Biochemist: The starting design is a nanobody against a BON domain-containing protein from Burkholderiaceae.

The target sequence is: MAQPGEASGSSASTSVPEAASVPSQKAIRAADRKLVRKVSQALARTKGLNSTRLIVRARSGDITLLGSVTDAGQIPIAVDAAQRVDGVKSVRNEIRVDEQRL

The nanobody sequence is: EVQLVESGGGLVKPGGSLRLSCAASGFTFSSYSMAWFRQAPGKEREFVSAISASGYARYADSVKGRFTISRDNAKNSLYLQMNSLRAEDTAVYYCARVAGGYVSIYDEHYAYWGQGTLVTVSS

Modelled complex:
């Protein structure tokens, strides 16, 4: 009975009372905005990837990639580019392939 | 059904080396990120290394420079070469596959797990 779904990360900032080490909500949002910019820039510079319809969401190092690409082979390219950015702890793929083109 | 079977664990002296293998079946191996995690007695399971479907590797800071993850898509196999082993590397090592569209250092993003192989580093 393995428990792979146990919370092993620190996303729940309230579980360990490390006084004064908990960032403010303002600081969290600023760090998230900065990470979105870094990841978006990395995607835009990536050869083989049309990032114009991609959307990046960041929360405390956890990236979600949304939007669409026209070719499924671009998805692993986008995921790899995002995870190379310093500060990224996970990348969740929610990118769709636009199958209605033809 | 997805199956992951680890092998290669054992007893080794500090400074020694081991190579772990994970045989995968029941899914298109080449399409998924794969990872190694470990759990020492009384501790939480922790991330060791991951390799994306495209071959991009990540490592926990504690193992970087000593461990090398690799995959052989033709053999549906994942590997972990462990060099310069230390007592703190003693743990059960688990092979894991992501739950669909993730690459992650978090064990909660992994849906399938092997039963583990024990590595003991002791004088």
């Amino acid at each position: 009975m393995a428990q792979p779904g146990e919370a092993s990360g620190s996303s729940a900032s309230t579980s360990v009372p490390e006084a004064a080490s908990v960032p403010s909500q303002k600081a969290i949002r600023a760090a998230d905005r900065k990470l979105v910019r870094k990841v978006s820039q990395a995607l835009a510079r990536t050869k083989g990837l049309n990032s114009t319809r991609l959307i990046v969401r960041a929360r405390s190092g956890d990236i979600t990639l949304l939007g669409s690409v026209t070719d499924a082979g671009q998805i692993p390219i986008a995921v790899d580019a995002a995870q190379r950015v310093d500060g990224v702890k996970s990348v969740r793929n929610e990118i769709r392939v636009d199958e209605q083109r033809l | 059904e997805v199956q992951l079977v680890e092998s290669g664990g054992g007893l080794v002296k500090p400074g020694g080396s081991l190579r772990l293998s994970c045989a995968a079946s029941g899914f298109t191996f080449s399409s998924y990120s794969m990872a190694w995690f470990r759990q020492a007695p009384g501790k939480e399971r922790e991330f060791v290394s991951a390799i994306s479907a495209s071959g991009y590797a990540r490592y926990a800071d504690s193992v970087k420079g000593r461990f090398t993850i690799s995959r052989d898509n033709a053999k549906n196999s994942l590997y972990l070469q462990m060099n310069s082993l230390r007592a703190e590397d003693t743990a059960v090592y688990y092979c894991a596959r992501v739950a669909g569209g993730y690459v992650s250092i978090y064990d909660e993003h992994y849906a399938y797990w092997g039963q583990g192989t024990l590595v003991t580093v002791s004088s």

How does it sit on the target?

Structural biologist: The structures and the effects of mutations all come from computational prediction, not measurement. Numbering runs sequentially along each chain, without an antibody scheme.

The nanobody's CDR3 lies along a target strand, where its Gly101, Val103 and Ile105 form backbone hydrogen bonds with the target's Asn93, Val91 and Lys89, respectively. Its Tyr102 rests on target Arg92, Ser104 on Ser90, and Tyr106 reaches Asp62. In CDR2, Ser52 and Ser54 hydrogen-bond to Asp80 on a target helix, Tyr56 lies against that helix, and Arg58 reaches target Val88 in a loop.

Biochemist: What does Y56A do in CDR2?

Structural biologist: Predicted binding is reduced. The binder's Tyr56 covers Gln83 and Arg84 on the target helix, and with alanine there is no reliable placement for the nanobody. A methyl group probably cannot replace the ring's broad surface. The starting design remains our reference, the best so far, on which each mutant is built.

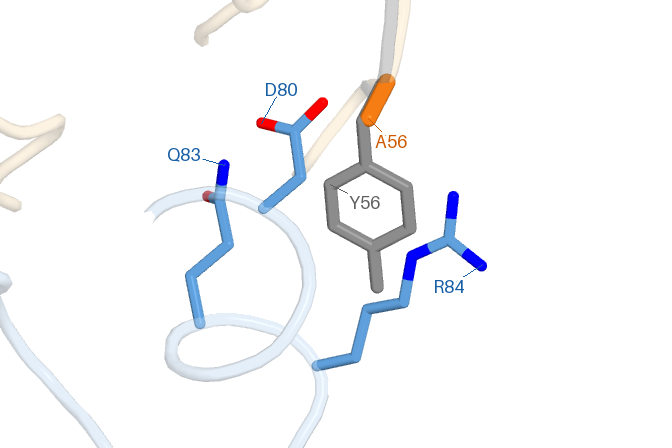
Y56A is overlaid on the earlier pose, with the old side chain gray, the new one orange, and target Asp80, Gln83 and Arg84 blue. Here and below, any dashes link polar atoms that lie close in one sampled model; the text goes by what most predictions agree on, which may be fewer bonds.

Biochemist: What about G100P and Y102D together in CDR3?

Structural biologist: The pair comes out ahead in the prediction and becomes the reference. The binder's Gly100 has no consistent target contact, while Pro100 just grazes target Asn93. Asp102 stays against target Arg92, as the tyrosine does, and adds a hydrogen bond to the Asn93 backbone. Proline may stiffen the loop, but this mutant alone cannot tell us which mutation helps.

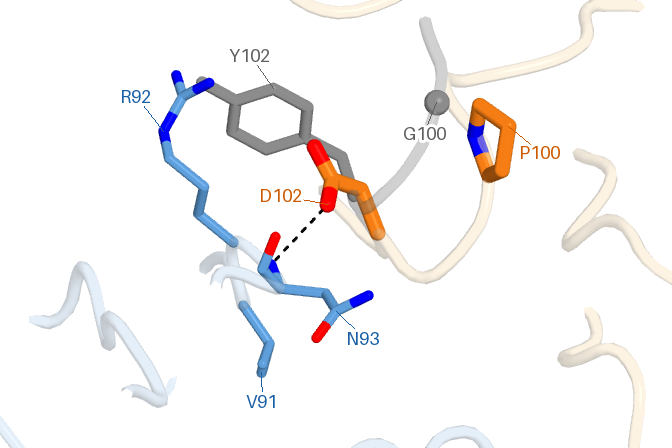
G100P and Y102D are shown with target Val91, Arg92 and Asn93.

Biochemist: How does Y56F fare?

Structural biologist: Predicted binding is essentially unchanged, so the reference keeps tyrosine. Phenylalanine lies against the same target residues, Gln83 and Arg84, suggesting that the ring does the work and the hydroxyl adds little.

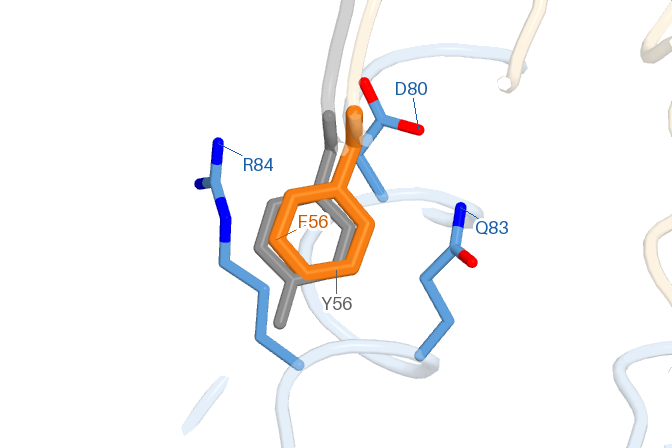
Y56F appears beside target Asp80, Gln83 and Arg84.

Biochemist: And I105E, in CDR3?

Structural biologist: That is a large predicted loss. The binder's Ile105 both pairs its backbone with target Lys89 and nestles against it, whereas the mutant has no dependable pose. Glutamate beside lysine might look attractive, but much of a lysine side chain is hydrocarbon, which may suit isoleucine better. Isoleucine also favors the extended backbone used in strand pairing.

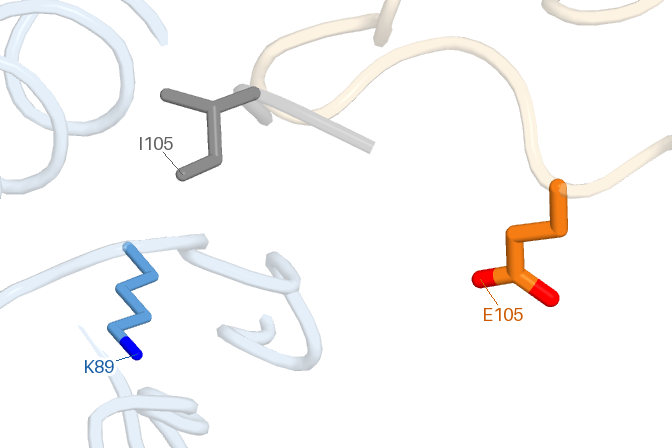
I105E is overlaid on the earlier pose beside target Lys89.

Biochemist: What happens with S52Y plus S104W?

Structural biologist: Computed binding goes down sharply. In the reference, binder Ser52 hydrogen-bonds to target Asp80 and binder Ser104 sits against target Ser90. With both enlarged, the prediction cannot settle on a complex. Crowding is plausible, though either mutation could be responsible.

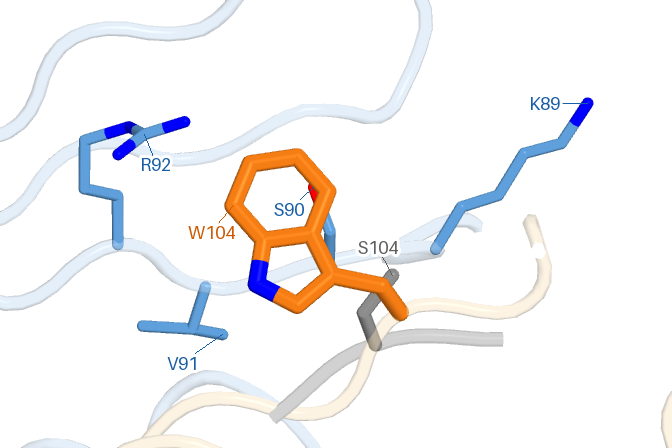
S104W is overlaid on the earlier pose near target Lys89, Ser90, Val91 and Arg92.

Biochemist: What does D102Y do?

Structural biologist: It is expected to enhance affinity, and it becomes the reference. The restored Tyr102 still rests on target Arg92. Aspartate's hydrogen bond to target Asn93 goes, and binder Gly101 pairs with the Asn93 backbone instead. Only G100P now separates this design from the start, so the earlier gain can be credited to proline, apparently despite the aspartate.

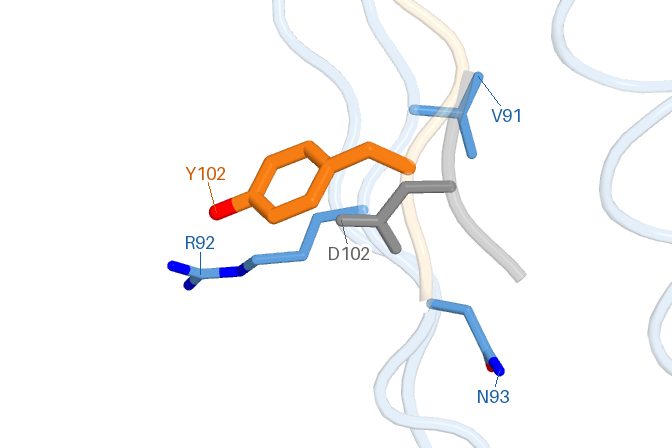
D102Y is shown with target Val91, Arg92 and Asn93.

Biochemist: How about Y106K, further along CDR3?

Structural biologist: Predicted binding is greatly improved, and Lys106 joins Pro100 in the reference. The binder's Tyr106 hydrogen-bonds to target Asp62 and touches Asp62, Lys89 and Ser90. Lysine keeps the packing with Asp62 and Lys89 and forms a salt bridge to Asp62. That charge pairing probably explains the gain, even though the binder's Glu108 now sits near the similarly negative Asp62.

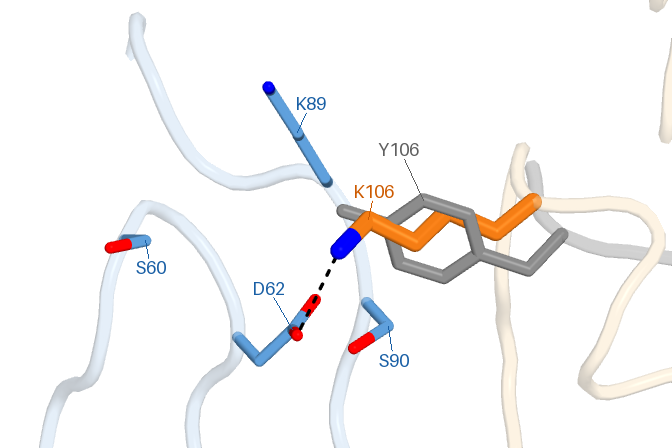
Y106K appears among target Ser60, Asp62, Lys89 and Ser90.

Biochemist: What does Y56H give?

Structural biologist: It comes out behind in the prediction. Histidine keeps tyrosine's contacts with target Gln83 and Arg84 and adds a hydrogen bond to Arg84. Its smaller, more polar ring may cover the helix less well, at a cost the extra bond does not repay.

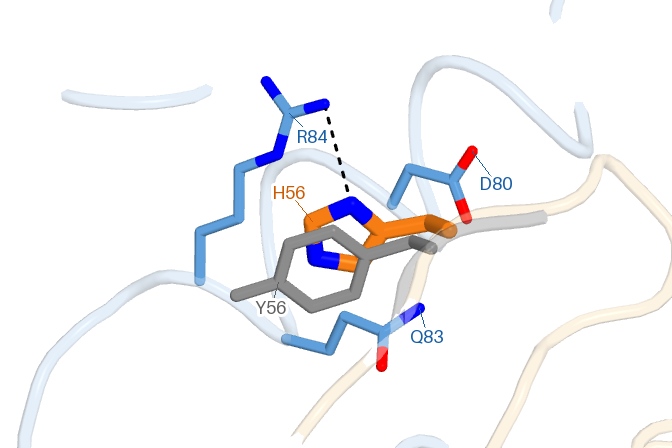
Y56H is shown against target Asp80, Gln83 and Arg84.

Biochemist: And R58Y, also in CDR2?

Structural biologist: It is expected to reduce affinity substantially. The binder's Arg58 hydrogen-bonds to the backbone of target Val88, and with tyrosine the docking becomes uncertain. A rigid ring probably cannot reproduce the reach and bonding geometry of arginine.

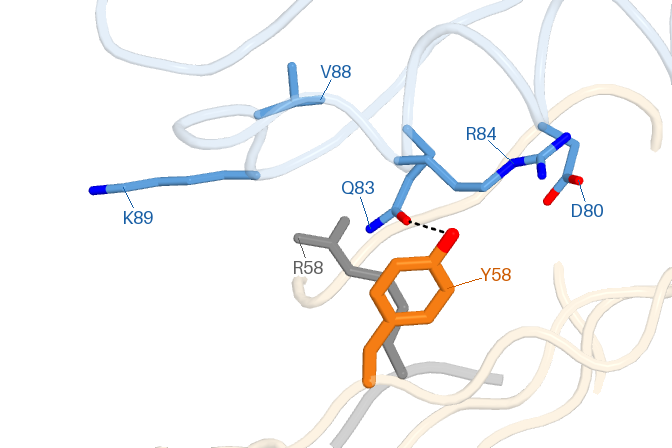
R58Y is drawn with target residues including Gln83, Val88 and Lys89.

Biochemist: What about combining S52E and Y102E?

Structural biologist: That mutant falls far behind in the prediction, with no trustworthy pose. Binder Ser52 hydrogen-bonds to target Asp80, so glutamate there could bring two negative charges together. The other mutation removes the ring lying on target Arg92. This pair does not separate the two effects.

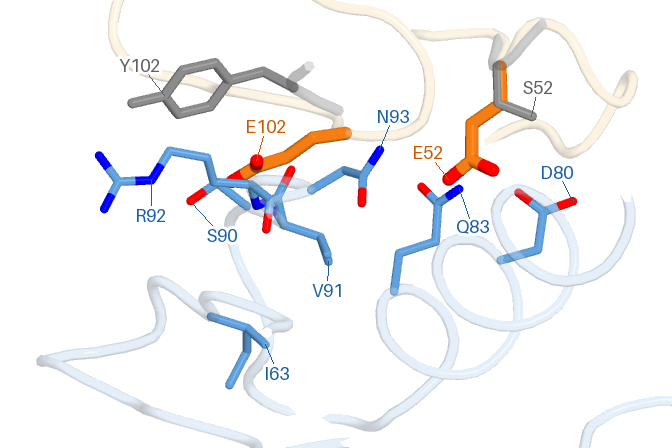
S52E and Y102E are overlaid on the earlier pose, with target residues including Asp80, Gln83 and Arg92.

Biochemist: How does S104N do?

Structural biologist: Predicted binding drops steeply. The binder's Ser104 fits against target Ser90, between two residues that pair with the target backbone, and the asparagine mutant cannot be placed with confidence. Even a modestly larger side chain may disturb that pairing, although there are no new contacts to confirm it.

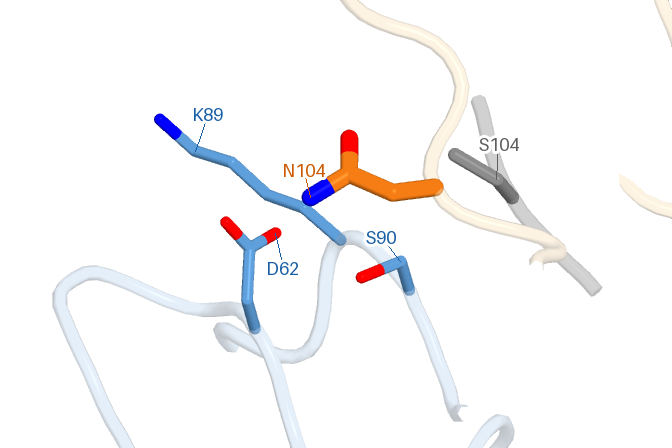
S104N is overlaid on the earlier pose near target Asp62, Lys89 and Ser90.

Biochemist: What is the effect of R58E?

Structural biologist: A large predicted loss, and the binding arrangement is left unresolved. Arginine can donate a hydrogen bond to the backbone of target Val88, which a charged glutamate cannot. Together with the tyrosine result, this suggests that the position needs a long, flexible donor.

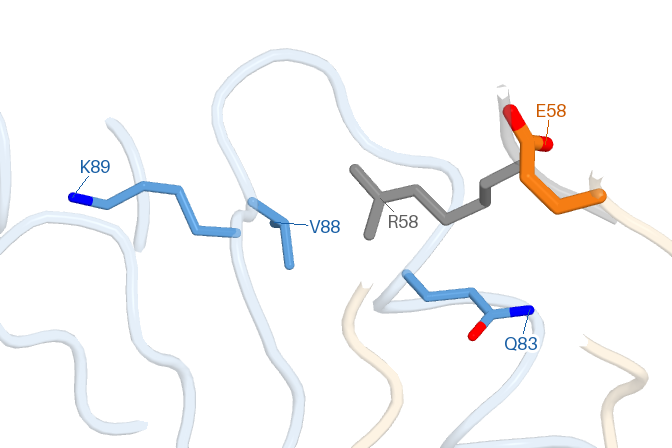
R58E appears with target Gln83, Val88 and Lys89.

Biochemist: And S54H in CDR2 with H109A in CDR3?

Structural biologist: Computed binding is much weaker. In the reference, binder Ser54 hydrogen-bonds to target Asp80, while binder His109 only brushes target Asp62 and Ser90. The mutant has no convincing pose. Losing the serine's bond is a tempting explanation, but neither mutation is seen alone.

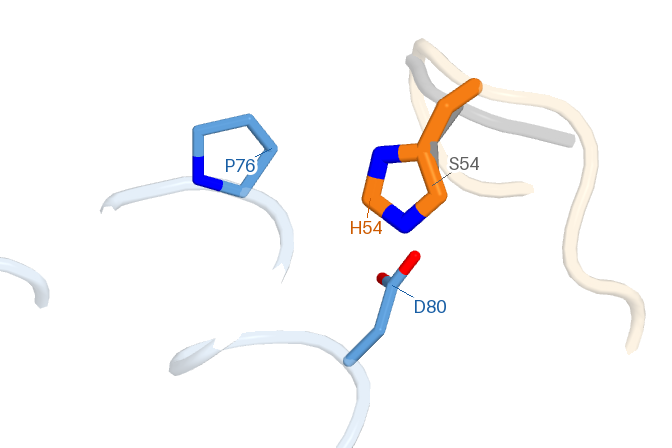
S54H is overlaid on the earlier pose beside target Pro76 and Asp80.

Biochemist: What happens with Y56S?

Structural biologist: Predicted binding is greatly reduced. Serine makes a hydrogen bond to target Asp80 but gives up tyrosine's packing against Gln83 and Arg84. Phenylalanine holds level here while alanine, histidine and serine all lose, so a large, mostly nonpolar ring seems to be what counts.

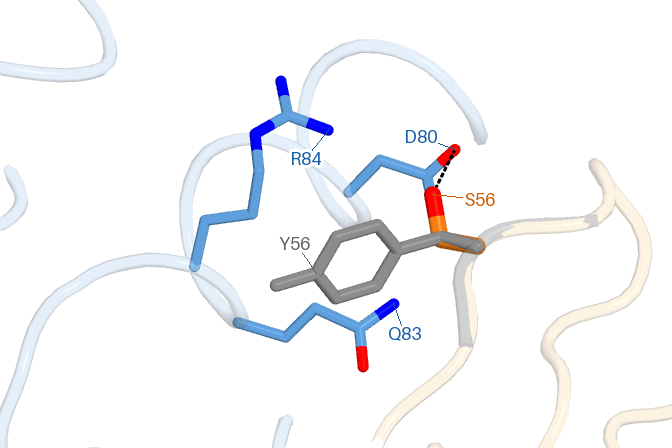
Y56S is shown beside target Asp80, Gln83 and Arg84.

Biochemist: How does Y102N compare with the reference?

Structural biologist: Computed binding goes down. Asparagine retains the contact with target Arg92 and hydrogen-bonds to the backbone of target Asn93, but binder Gly101 loses its own bond there. This resembles the aspartate case, suggesting that these short polar side chains compete with backbone pairing. Binder Glu108 is also no longer close to target Asp62, which evidently does not compensate.

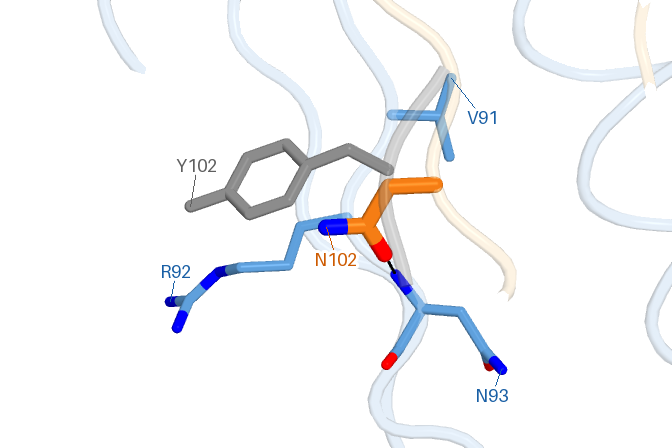
Y102N is drawn with target Val91, Arg92 and Asn93.

Biochemist: And Y102E by itself?

Structural biologist: It comes out far behind in the prediction. Glutamate lies against target Arg92 as tyrosine does, but no salt bridge appears, and the like-charge approach of binder Glu108 to target Asp62 disappears. These contacts do not explain so large a loss. Tyrosine's flat face may simply suit arginine better.

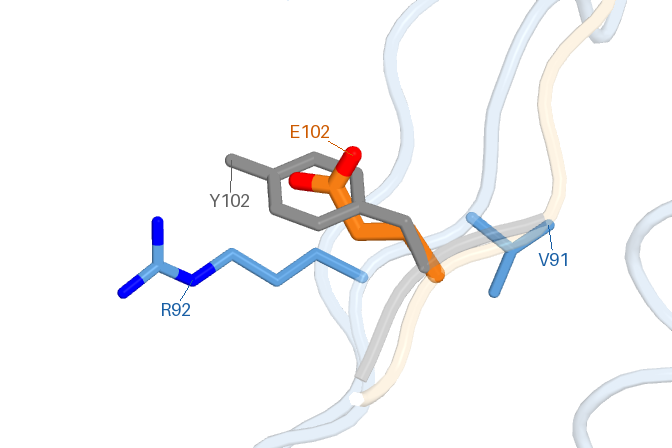
Y102E appears beside target Val91 and Arg92.

Biochemist: Which design is best overall?

Structural biologist: The one carrying G100P and Y106K, whose predicted binding is far better than the starting design's and whose interface is modelled with confidence.

Its sequence is: EVQLVESGGGLVKPGGSLRLSCAASGFTFSSYSMAWFRQAPGKEREFVSAISASGYARYADSVKGRFTISRDNAKNSLYLQMNSLRAEDTAVYYCARVAPGYVSIKDEHYAYWGQGTLVTVSS

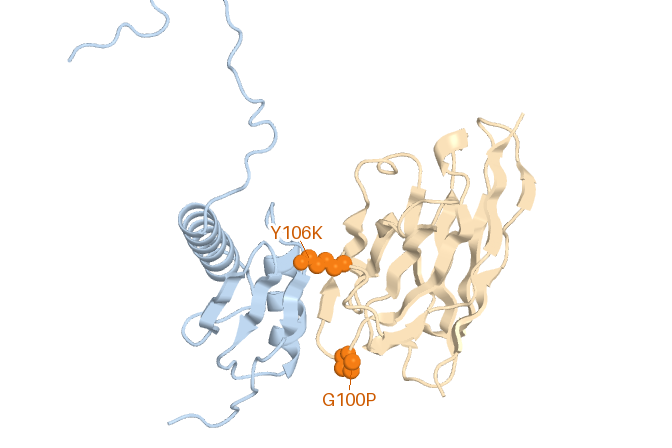
The whole final complex shows the target in pale blue and the binder in pale orange, with the binder's Pro100 and Lys106 side chains as orange spheres.

Biochemist: So what does this target want from a binder?

Structural biologist: The predictions favor a CDR3 that pairs its backbone with target Lys89, Val91 and Asn93, through binder Ile105, Val103 and Gly101. Along that loop they favor proline at 100, perhaps for its rigidity, tyrosine at 102 against target Arg92, a small serine at 104, hydrophobic isoleucine at 105, and a positive lysine at 106 facing target Asp62.

In CDR2, they favor tyrosine or phenylalanine at 56 over target Gln83 and Arg84, and arginine at 58 reaching the Val88 backbone. They also support keeping the serines at 52 and 54 beside target Asp80, though that evidence comes only from double mutants.

They disfavor shrinking the ring at 56, replacing Arg58, enlarging Ser104, and putting glutamate at 105 or an acid or asparagine at 102. In these models, a new hydrogen bond or a nearby opposite charge does not make up for lost packing or backbone pairing.